The starting design is a 93-residue helical minibinder set against a bacterial Cupin type-2 domain-containing protein.

Target sequence: MATVRGVTVVGLGDVDPVPLPLDSWSRVLISSATVGDNQSCLGYSVFTPGMATDDLSHEVEELAYVVSGSGELRLEDGVVAITEGSAAFIAAEVWHTVANTGDDDLIMVFAFTSSDYPPTDHKPSRLIDDNG

Starting binder: HRLLISPERAAEFRSRAYNILMALRAGAKTDEERREKLEEAEELIEEIAEAAAEHGISEEDLEWLEIMYRALESIDPDVAARILEAIEEIRRQ

Modelled complex:
């Protein structure tokens, strides 16, 4: 991690991960812990194949970018595919589940308009019915 | 008398756990703030153990306690040890 004249650079190795199921994880790279006077935060998530998050609602809007892999955002009113090179805007309070429907890791960068990862509510994951 | 806790109650526990872990990684800037979050973690562990004893807990939700254990092991080994004890107690039930 390096800071020069109001520029701070944080690498993945500079922060510890927050573990998730199925060996998935998130790292918050830009936050009040790494910068201090920032107004937004940015992180990096790895969702392994088969991983689906809880249904999540954040107090602030989220921007996300798919670095690699593919999956979907599962919403109350539908499902939106996300693929490598796509960006998503998720309005504050919108319930969403992130699901890796591919065979490779789904790697995403995320950002919030708060200095730290925002208060987040959880509901059980949105599952898509199987042909069972 | 053992019933599984509802998926909604379990998700509420996960929400509190996740917010605590994110605060310890990103937002707890002083020894006082860090201590406060670790106390919240201890209280949450106790609530989960009580709910599990009364209602039972799914294997998926128990896995989440193991995730909390791994996350806290490098931050506060004493709190992490209490999580491990809670896991063991739940498994004996």
């Amino acid at each position: 991690m390096a800071t020069v004249r109001g520029v701070t650079v944080v690498g993945l190795g500079d922060v510890d991960p927050v573990p998730l199921p199925l060996d998935s994880w998130s790292r918050v790279l830009i936050s009040s812990a790494t910068v201090g006077d920032n107004q937004s935060c940015l992180g990096y998530s790895v969702f392994t194949p088969g991983m689906a998050t809880d249904d999540l609602s954040h107090e602030v809007e989220e921007l996300a970018y798919v670095v690699s892999g593919s999956g979907e955002l599962r919403l109350e009113d539908g499902v939106v595919a996300i693929t490598e090179g796509s960006a998503a805007f998720i309005a504050a309070e919108v319930w969403h589940t992130v699901a890796n429907t591919g065979d490779d890791d789904l790697i995403m960068v995320f950002a919030f308009t708060s200095s730290d990862y925002p208060p987040t509510d959880h509901k059980p994951s949105r599952l898509i019915d199987d042909n069972g | 008398h053992r019933l599984l806790i509802s998926p909604e109650r379990a998700a509420e526990f996960r929400s509190r756990a996740y917010n605590i872990l994110m605060a310890l990684r990103a937002g707890a800037k002083t020894d006082e703030e860090r201590r406060e979050k670790l106390e919240e973690a201890e209280e949450l562990i106790e609530e989960i153990a009580e709910a599990a004893a009364e209602h039972g807990i799914s294997e998926e939700d128990l896995e989440w306690l193991e995730i909390m254990y791994r996350a806290l092991e490098s931050i506060d080994p004493d709190v992490a040890a209490r999580i491990l004890e809670a896991i063991e107690e739940i498994r004996r039930q």

Helix 1 supplies most of the interface. Binder residues P7, A11, S15 and N19 follow target T120 to P124, while R14 forms a salt bridge with target D54. Binder Y18 and M22 rest against target V18 and Y117, R25 reaches target P17, and A26 hydrogen-bonds to target S32 and A33. From helix 3, I67 and A71 meet the strand around target P19.

All structures and outcomes here are model predictions, so experiments might show something different. Each step alters the parent, meaning the best design so far, and residues belong to the binder unless marked as the target's.

## Step 1: A11S

A11, in helix 1, nestles against target H122, K123 and P124. If only changes that improve binding are worth keeping, does A11S qualify?

Result: It doesn't; predicted binding drops sharply. Serine only grazes those residues. The two side chains are close in size, so this spot probably prefers a nonpolar methyl to a hydroxyl.

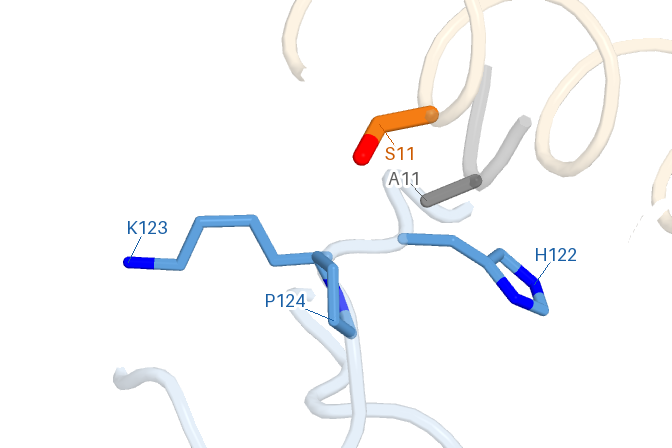
A11S with target H122, K123 and P124, showing the old side chain in gray, the new one in orange and target residues in blue. Here and below, any dashes link polar atoms that lie close in one sampled model; the discussion ignores those that don't recur across predictions.

## Step 2: E8F

E8, in helix 1, just brushes target P124. Does E8F give the target a stronger partner than the parent?

Result: No, a roughly equivalent one is predicted, and the parent stays. Phenylalanine lies against target K123 and P124, but the added contact brings no clear benefit.

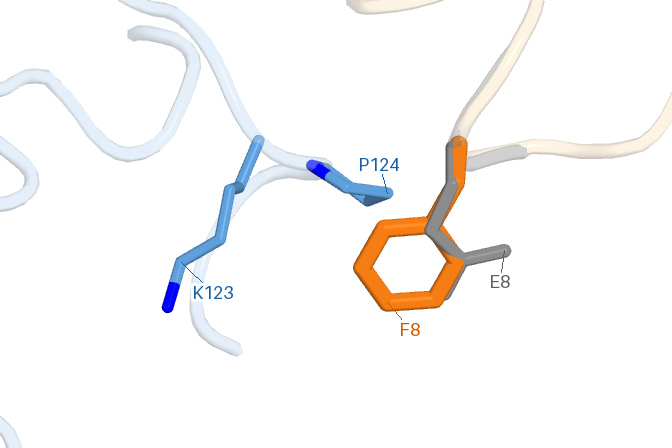
E8F beside target K123 and P124.

## Step 3: R25I

R25, late in helix 1, hydrogen-bonds to the backbone of target P17 and leans on target V18. Does R25I compromise binding?

Result: It doesn't; it strengthens predicted binding and is carried forward. Isoleucine sits against target D16 and V18. Y18 gains contact with target L20 and a hydrogen bond to target Y117, while A26 trades its bond to target A33 for contact with target V28. A compact hydrophobic side chain may let the helix settle better on this largely nonpolar patch.

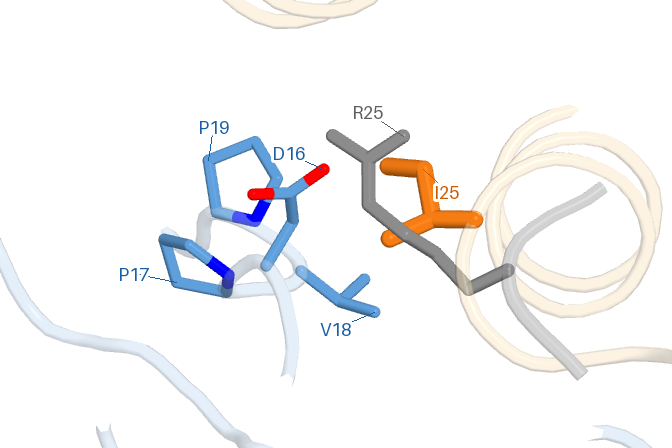
R25I with target D16, P17, V18 and P19.

## Step 4: M22Y, E54R, W64M

M22 touches target V18 and Y117, and W64 in helix 3 touches target L20 and P21. E54 in helix 2 has no lasting contact. Do M22Y, E54R and W64M weaken or strengthen binding?

Result: They strengthen it in the model, and all three join the parent. Y22 keeps methionine's contacts, adds target V28 and hydrogen-bonds to target S26. Neither R54 nor M64 engages the target. Y18 exchanges target Y117 for target V18 and a bond to the backbone of target P19, and the A28 backbone bonds to target S32. Tyrosine's ring and hydroxyl plausibly suit this mixed surface, though its contribution is not isolated.

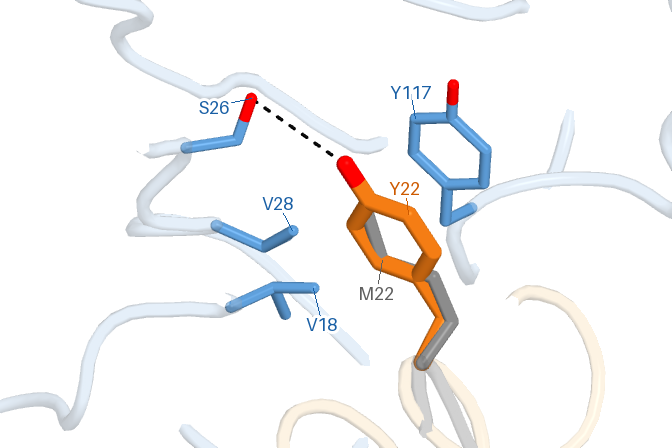
M22Y among target V18, S26, V28 and Y117.

## Step 5: Y18L, Y22H, I67N

Y18 contacts target V18, P19, L20 and H122, Y22 bonds to target S26, and I67 covers target P19 and P21. Do Y18L, Y22H and I67N qualify as an improvement?

Result: They don't; computed binding goes down. L18 retains only target L20, and H22 loses target S26 and V28. N67 leaves target P21 but bonds to the backbone of target L20. New polar contacts apparently cannot repay the lost packing.

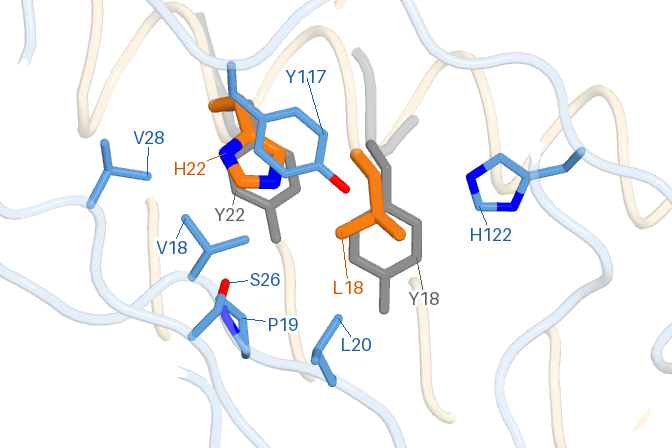
Y22H and Y18L with target V18, P19, L20, S26, V28, Y117 and H122.

## Step 6: A11I, Y18K, I25V

A11 faces target H122 to P124, Y18 bridges target V18 and H122, and I25 meets target D16 and V18. Do A11I, Y18K and I25V make a stronger partner?

Result: No, a much weaker one is predicted. I11 and V25 keep the same neighbors, but K18 holds only target H122, and P7, R14 and S15 each lose some packing. Removing the ring and crowding position 11 may both contribute.

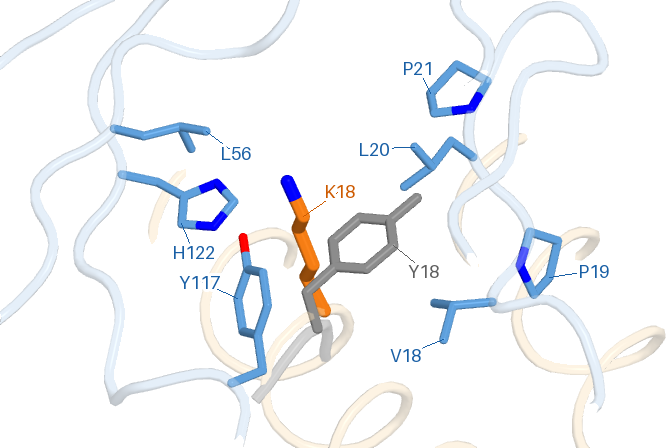
Y18K amid target V18, P19, L20, Y117 and H122.

## Step 7: R14I, N19I, Y22A

R14 pairs with target D54, N19 bonds to the backbone of target T120, and Y22 spans target V18, S26, V28 and Y117. Do R14I, N19I and Y22A compromise binding?

Result: Yes, predicted binding is severely compromised. The binder cannot be placed reliably, so its new contacts are unknown. Removing a salt bridge, hydrogen-bonding groups and a large ring together probably leaves helix 1 too few anchors.

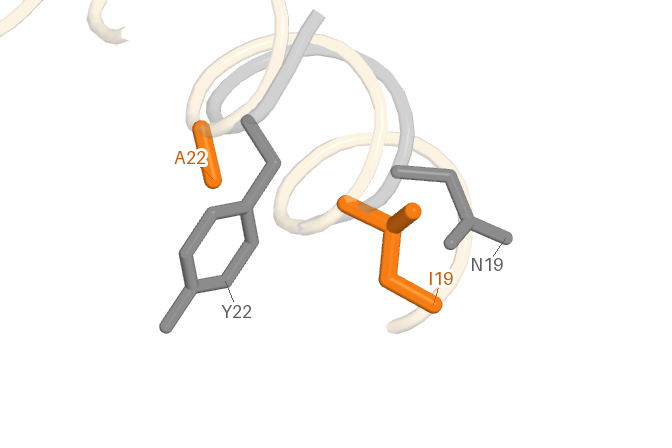
Y22A and N19I, with the parent overlaid on the new pose.

## Step 8: A71Y

A71, in helix 3, rests on target P19. Does A71Y weaken or strengthen binding?

Result: It weakens modelled binding. Tyrosine finds no stable contact, and the hydrogen bonds from Y18 to target P19 and from A28 to target S32 disappear. The ring is probably too large for the space alanine fills.

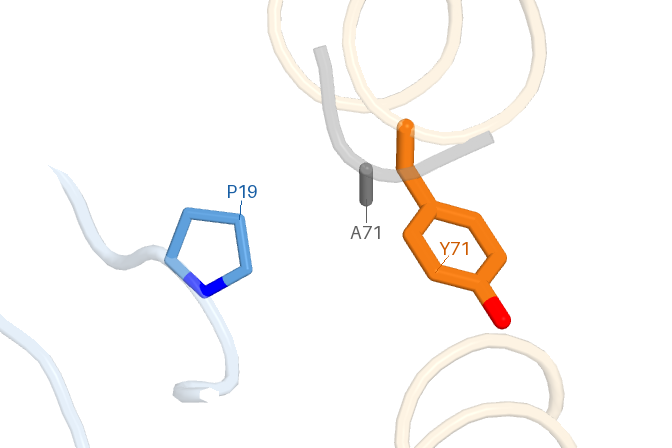
A71Y near target P19.

## Step 9: A71F

The parent still has A71 against target P19. Does A71F earn a place by improving binding?

Result: It doesn't; predicted binding falls. F71 fails to hold the target, Y18 loses its bond to target P19, and I67 leaves target P21. Phenylalanine lacks tyrosine's hydroxyl, which points to bulk as the shared problem.

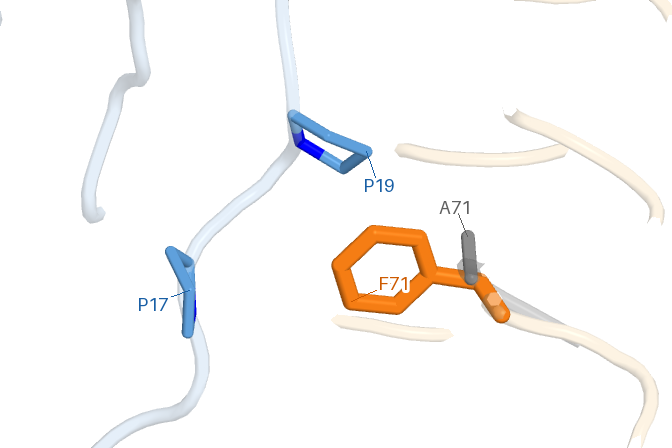
A71F with target P17 and P19.

## Step 10: N19Y, A26F, E63W

N19 bonds to target T120, A26 sits against target V28 and bonds through its backbone to target S31, and E63 in helix 3 touches target P21. Do N19Y, A26F and E63W give the target a stronger partner?

Result: No, a far weaker one in the model, with no trustworthy placement from which to read contacts. Three large aromatic side chains may keep the surfaces apart, but none can be blamed individually.

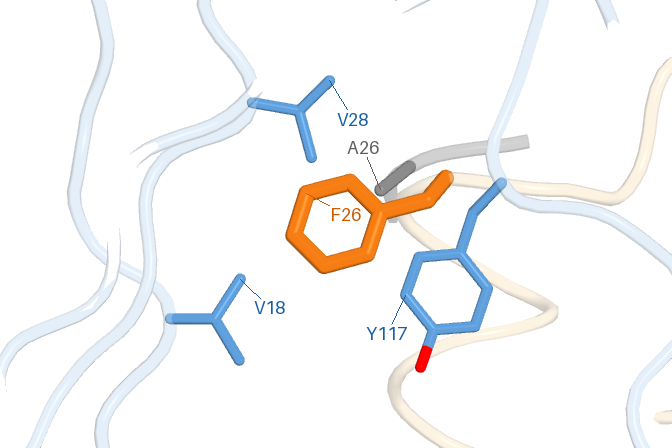
A26F with target V18, V28 and Y117, the parent overlaid on the new pose.

## Step 11: E8Y, A28L, I67V

E8 now lies against target P124, loop residue A28 against target S32, and I67 across target P19 and P21. Do E8Y, A28L and I67V compromise binding?

Result: Yes, predicted binding suffers. Y8 adds target K123, but L28 lets go of target S32, and both V67 and E63 lose target P21. Since a ring at position 8 is about neutral in step 2, the other two changes are likelier causes.

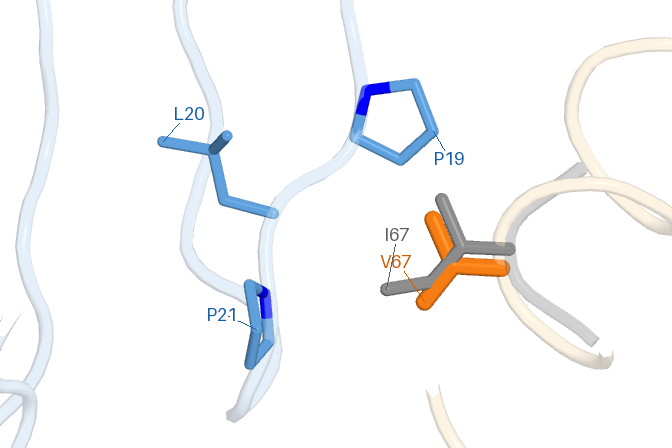
I67V beside target P19, L20 and P21.

## Step 12: A11P, Y22H, E60D

A11 adjoins target H122 to P124, Y22 reaches target S26 and V28, and E60 in helix 3 has no regular partner. Do A11P, Y22H and E60D weaken or strengthen binding?

Result: They greatly weaken computed binding. P11 merely skims target H122, H22 loses target S26 and V28, and D60 stays unengaged. S15 shifts its hydrogen bond from target T120 to target H122. Proline may distort helix 1, compounding histidine's shorter reach.

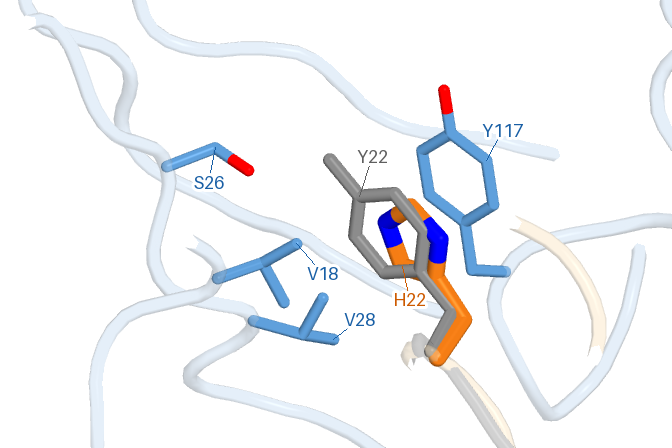
Y22H among target V18, S26, V28 and Y117.

## Step 13: A71L

The methyl of A71 meets the ring of target P19. Does A71L qualify as an improvement?

Result: It doesn't; predicted binding declines. Leucine makes no lasting contact, and R14 loses packing against target D54. Like the two aromatics, it seems too big here.

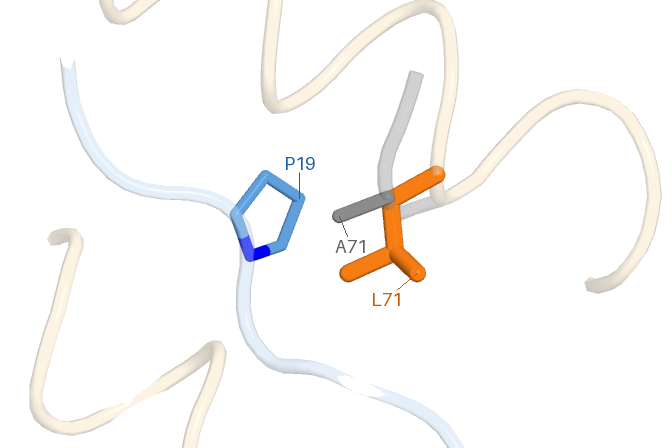
A71L near target P19.

## Step 14: E8L, A11L, E12D

In helix 1, E8 touches target P124, A11 fits against target H122 to P124, and E12 brushes target H122. Do E8L, A11L and E12D make a stronger partner?

Result: No, a weaker one is expected. None of the new residues stays against the target, P7 leaves target P124, and S15 again switches partners. Extra bulk at position 11 may push this end of the helix away.

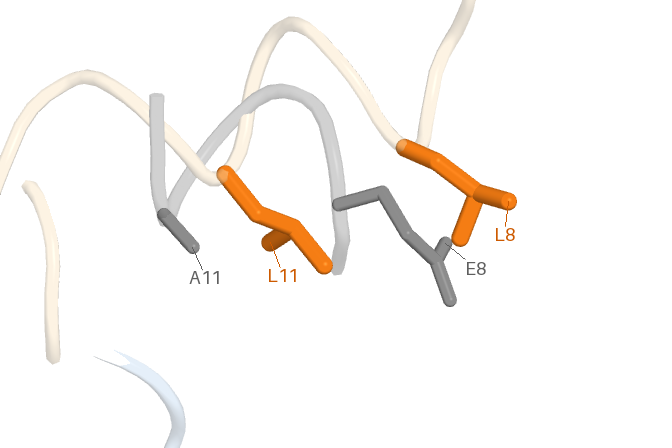
A11L and E8L, with the parent overlaid on the new pose.

## Step 15: E8M, S15A, Y22A

E8 meets target P124, S15 bonds to the backbone of target T120 while touching target D121 and H122, and Y22 fills the patch around target V28. Do E8M, S15A and Y22A compromise binding?

Result: Yes, heavily, according to the prediction. M8 adds target K123, but A15 keeps only target H122, and A22 hardly reaches target V18 and Y117. Y18 also loses target V18 and P19. The missing serine hydroxyl and tyrosine side chain are the likely costs.

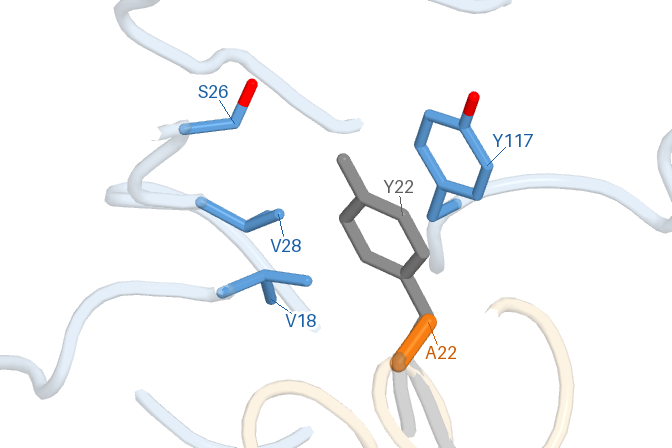
Y22A with target V18, S26, V28 and Y117.

## Step 16: E8P, L21V, E63Q

E8 contacts target P124, L21 in helix 1 grazes target V18, and E63 leans on target P21. Do E8P, L21V and E63Q weaken or strengthen binding?

Result: They weaken predicted binding. V21 and Q63 keep the old contacts, but P8 disengages, P7 loses target P124, and A11 loses target H122 and K123. Proline may unsettle the start of the helix, outweighing contacts gained farther along.

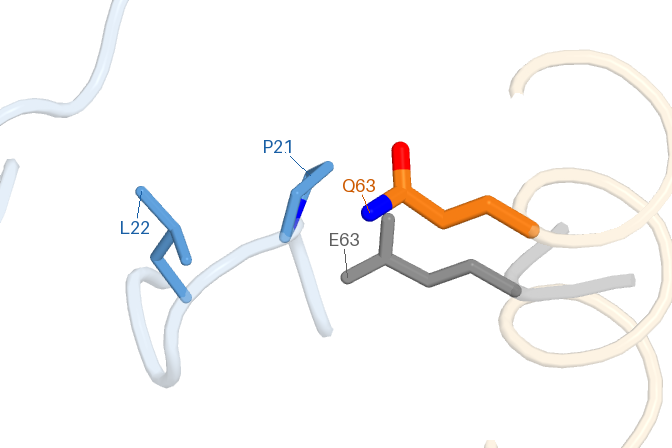
E63Q beside target P21 and L22.

## Step 17: E60G

E60, in helix 3, has no persistent contact with the target. Does E60G qualify as an improvement?

Result: It doesn't; predicted binding is essentially flat, and the parent stays. Glycine is likewise unengaged, suggesting that this side chain matters little to the interface.

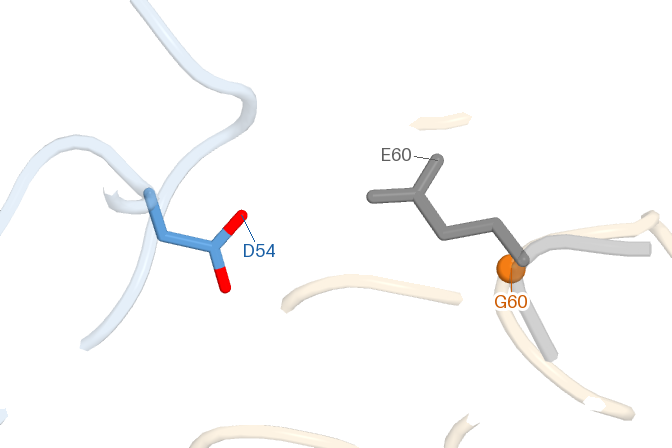
E60G with target D54.

## What the target wants

The overall best is the design from step 4, carrying M22Y, R25I, E54R and W64M. It is predicted to bind far better than the start, with a confidently modelled interface.

Final binder: HRLLISPERAAEFRSRAYNILYALIAGAKTDEERREKLEEAEELIEEIAEAAARHGISEEDLEMLEIMYRALESIDPDVAARILEAIEEIRRQ

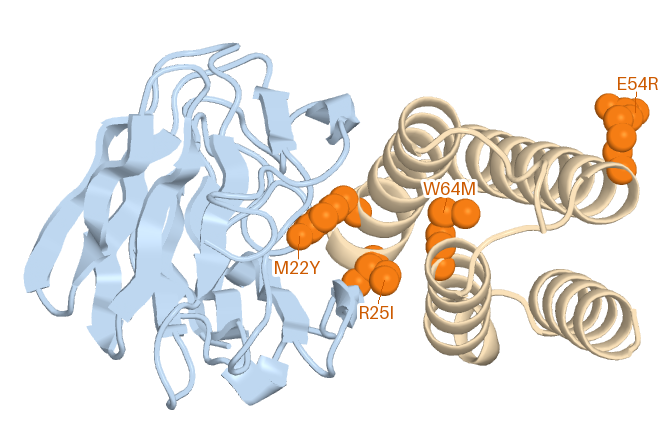
The whole final complex, with the target in pale blue, the binder in pale orange and side chains that differ from the start as orange spheres.

The predictions favor a helix 1 that covers the patch around target V18 with aromatic and hydrophobic side chains. Isoleucine at 25 helps on its own. Tyrosines at 18 and 22 combine broad packing with hydrogen bonds to target P19 and S26, and every design that replaces either fares worse, though always alongside other changes. Combined changes also support keeping the polar anchors: R14 for target D54, and S15 and N19 for the backbone of target T120.

Where the surfaces come close, the predictions favor alanine, most clearly at 11 and 71 and more tentatively at 26 and 28. A hydrophobic I67 appears to suit target P19 and P21, while phenylalanine at 8 or glycine at 60 makes little difference. The models argue against bulk at 71, a polar or larger residue at 11, smaller replacements for the tyrosines, and proline at 8 or 11.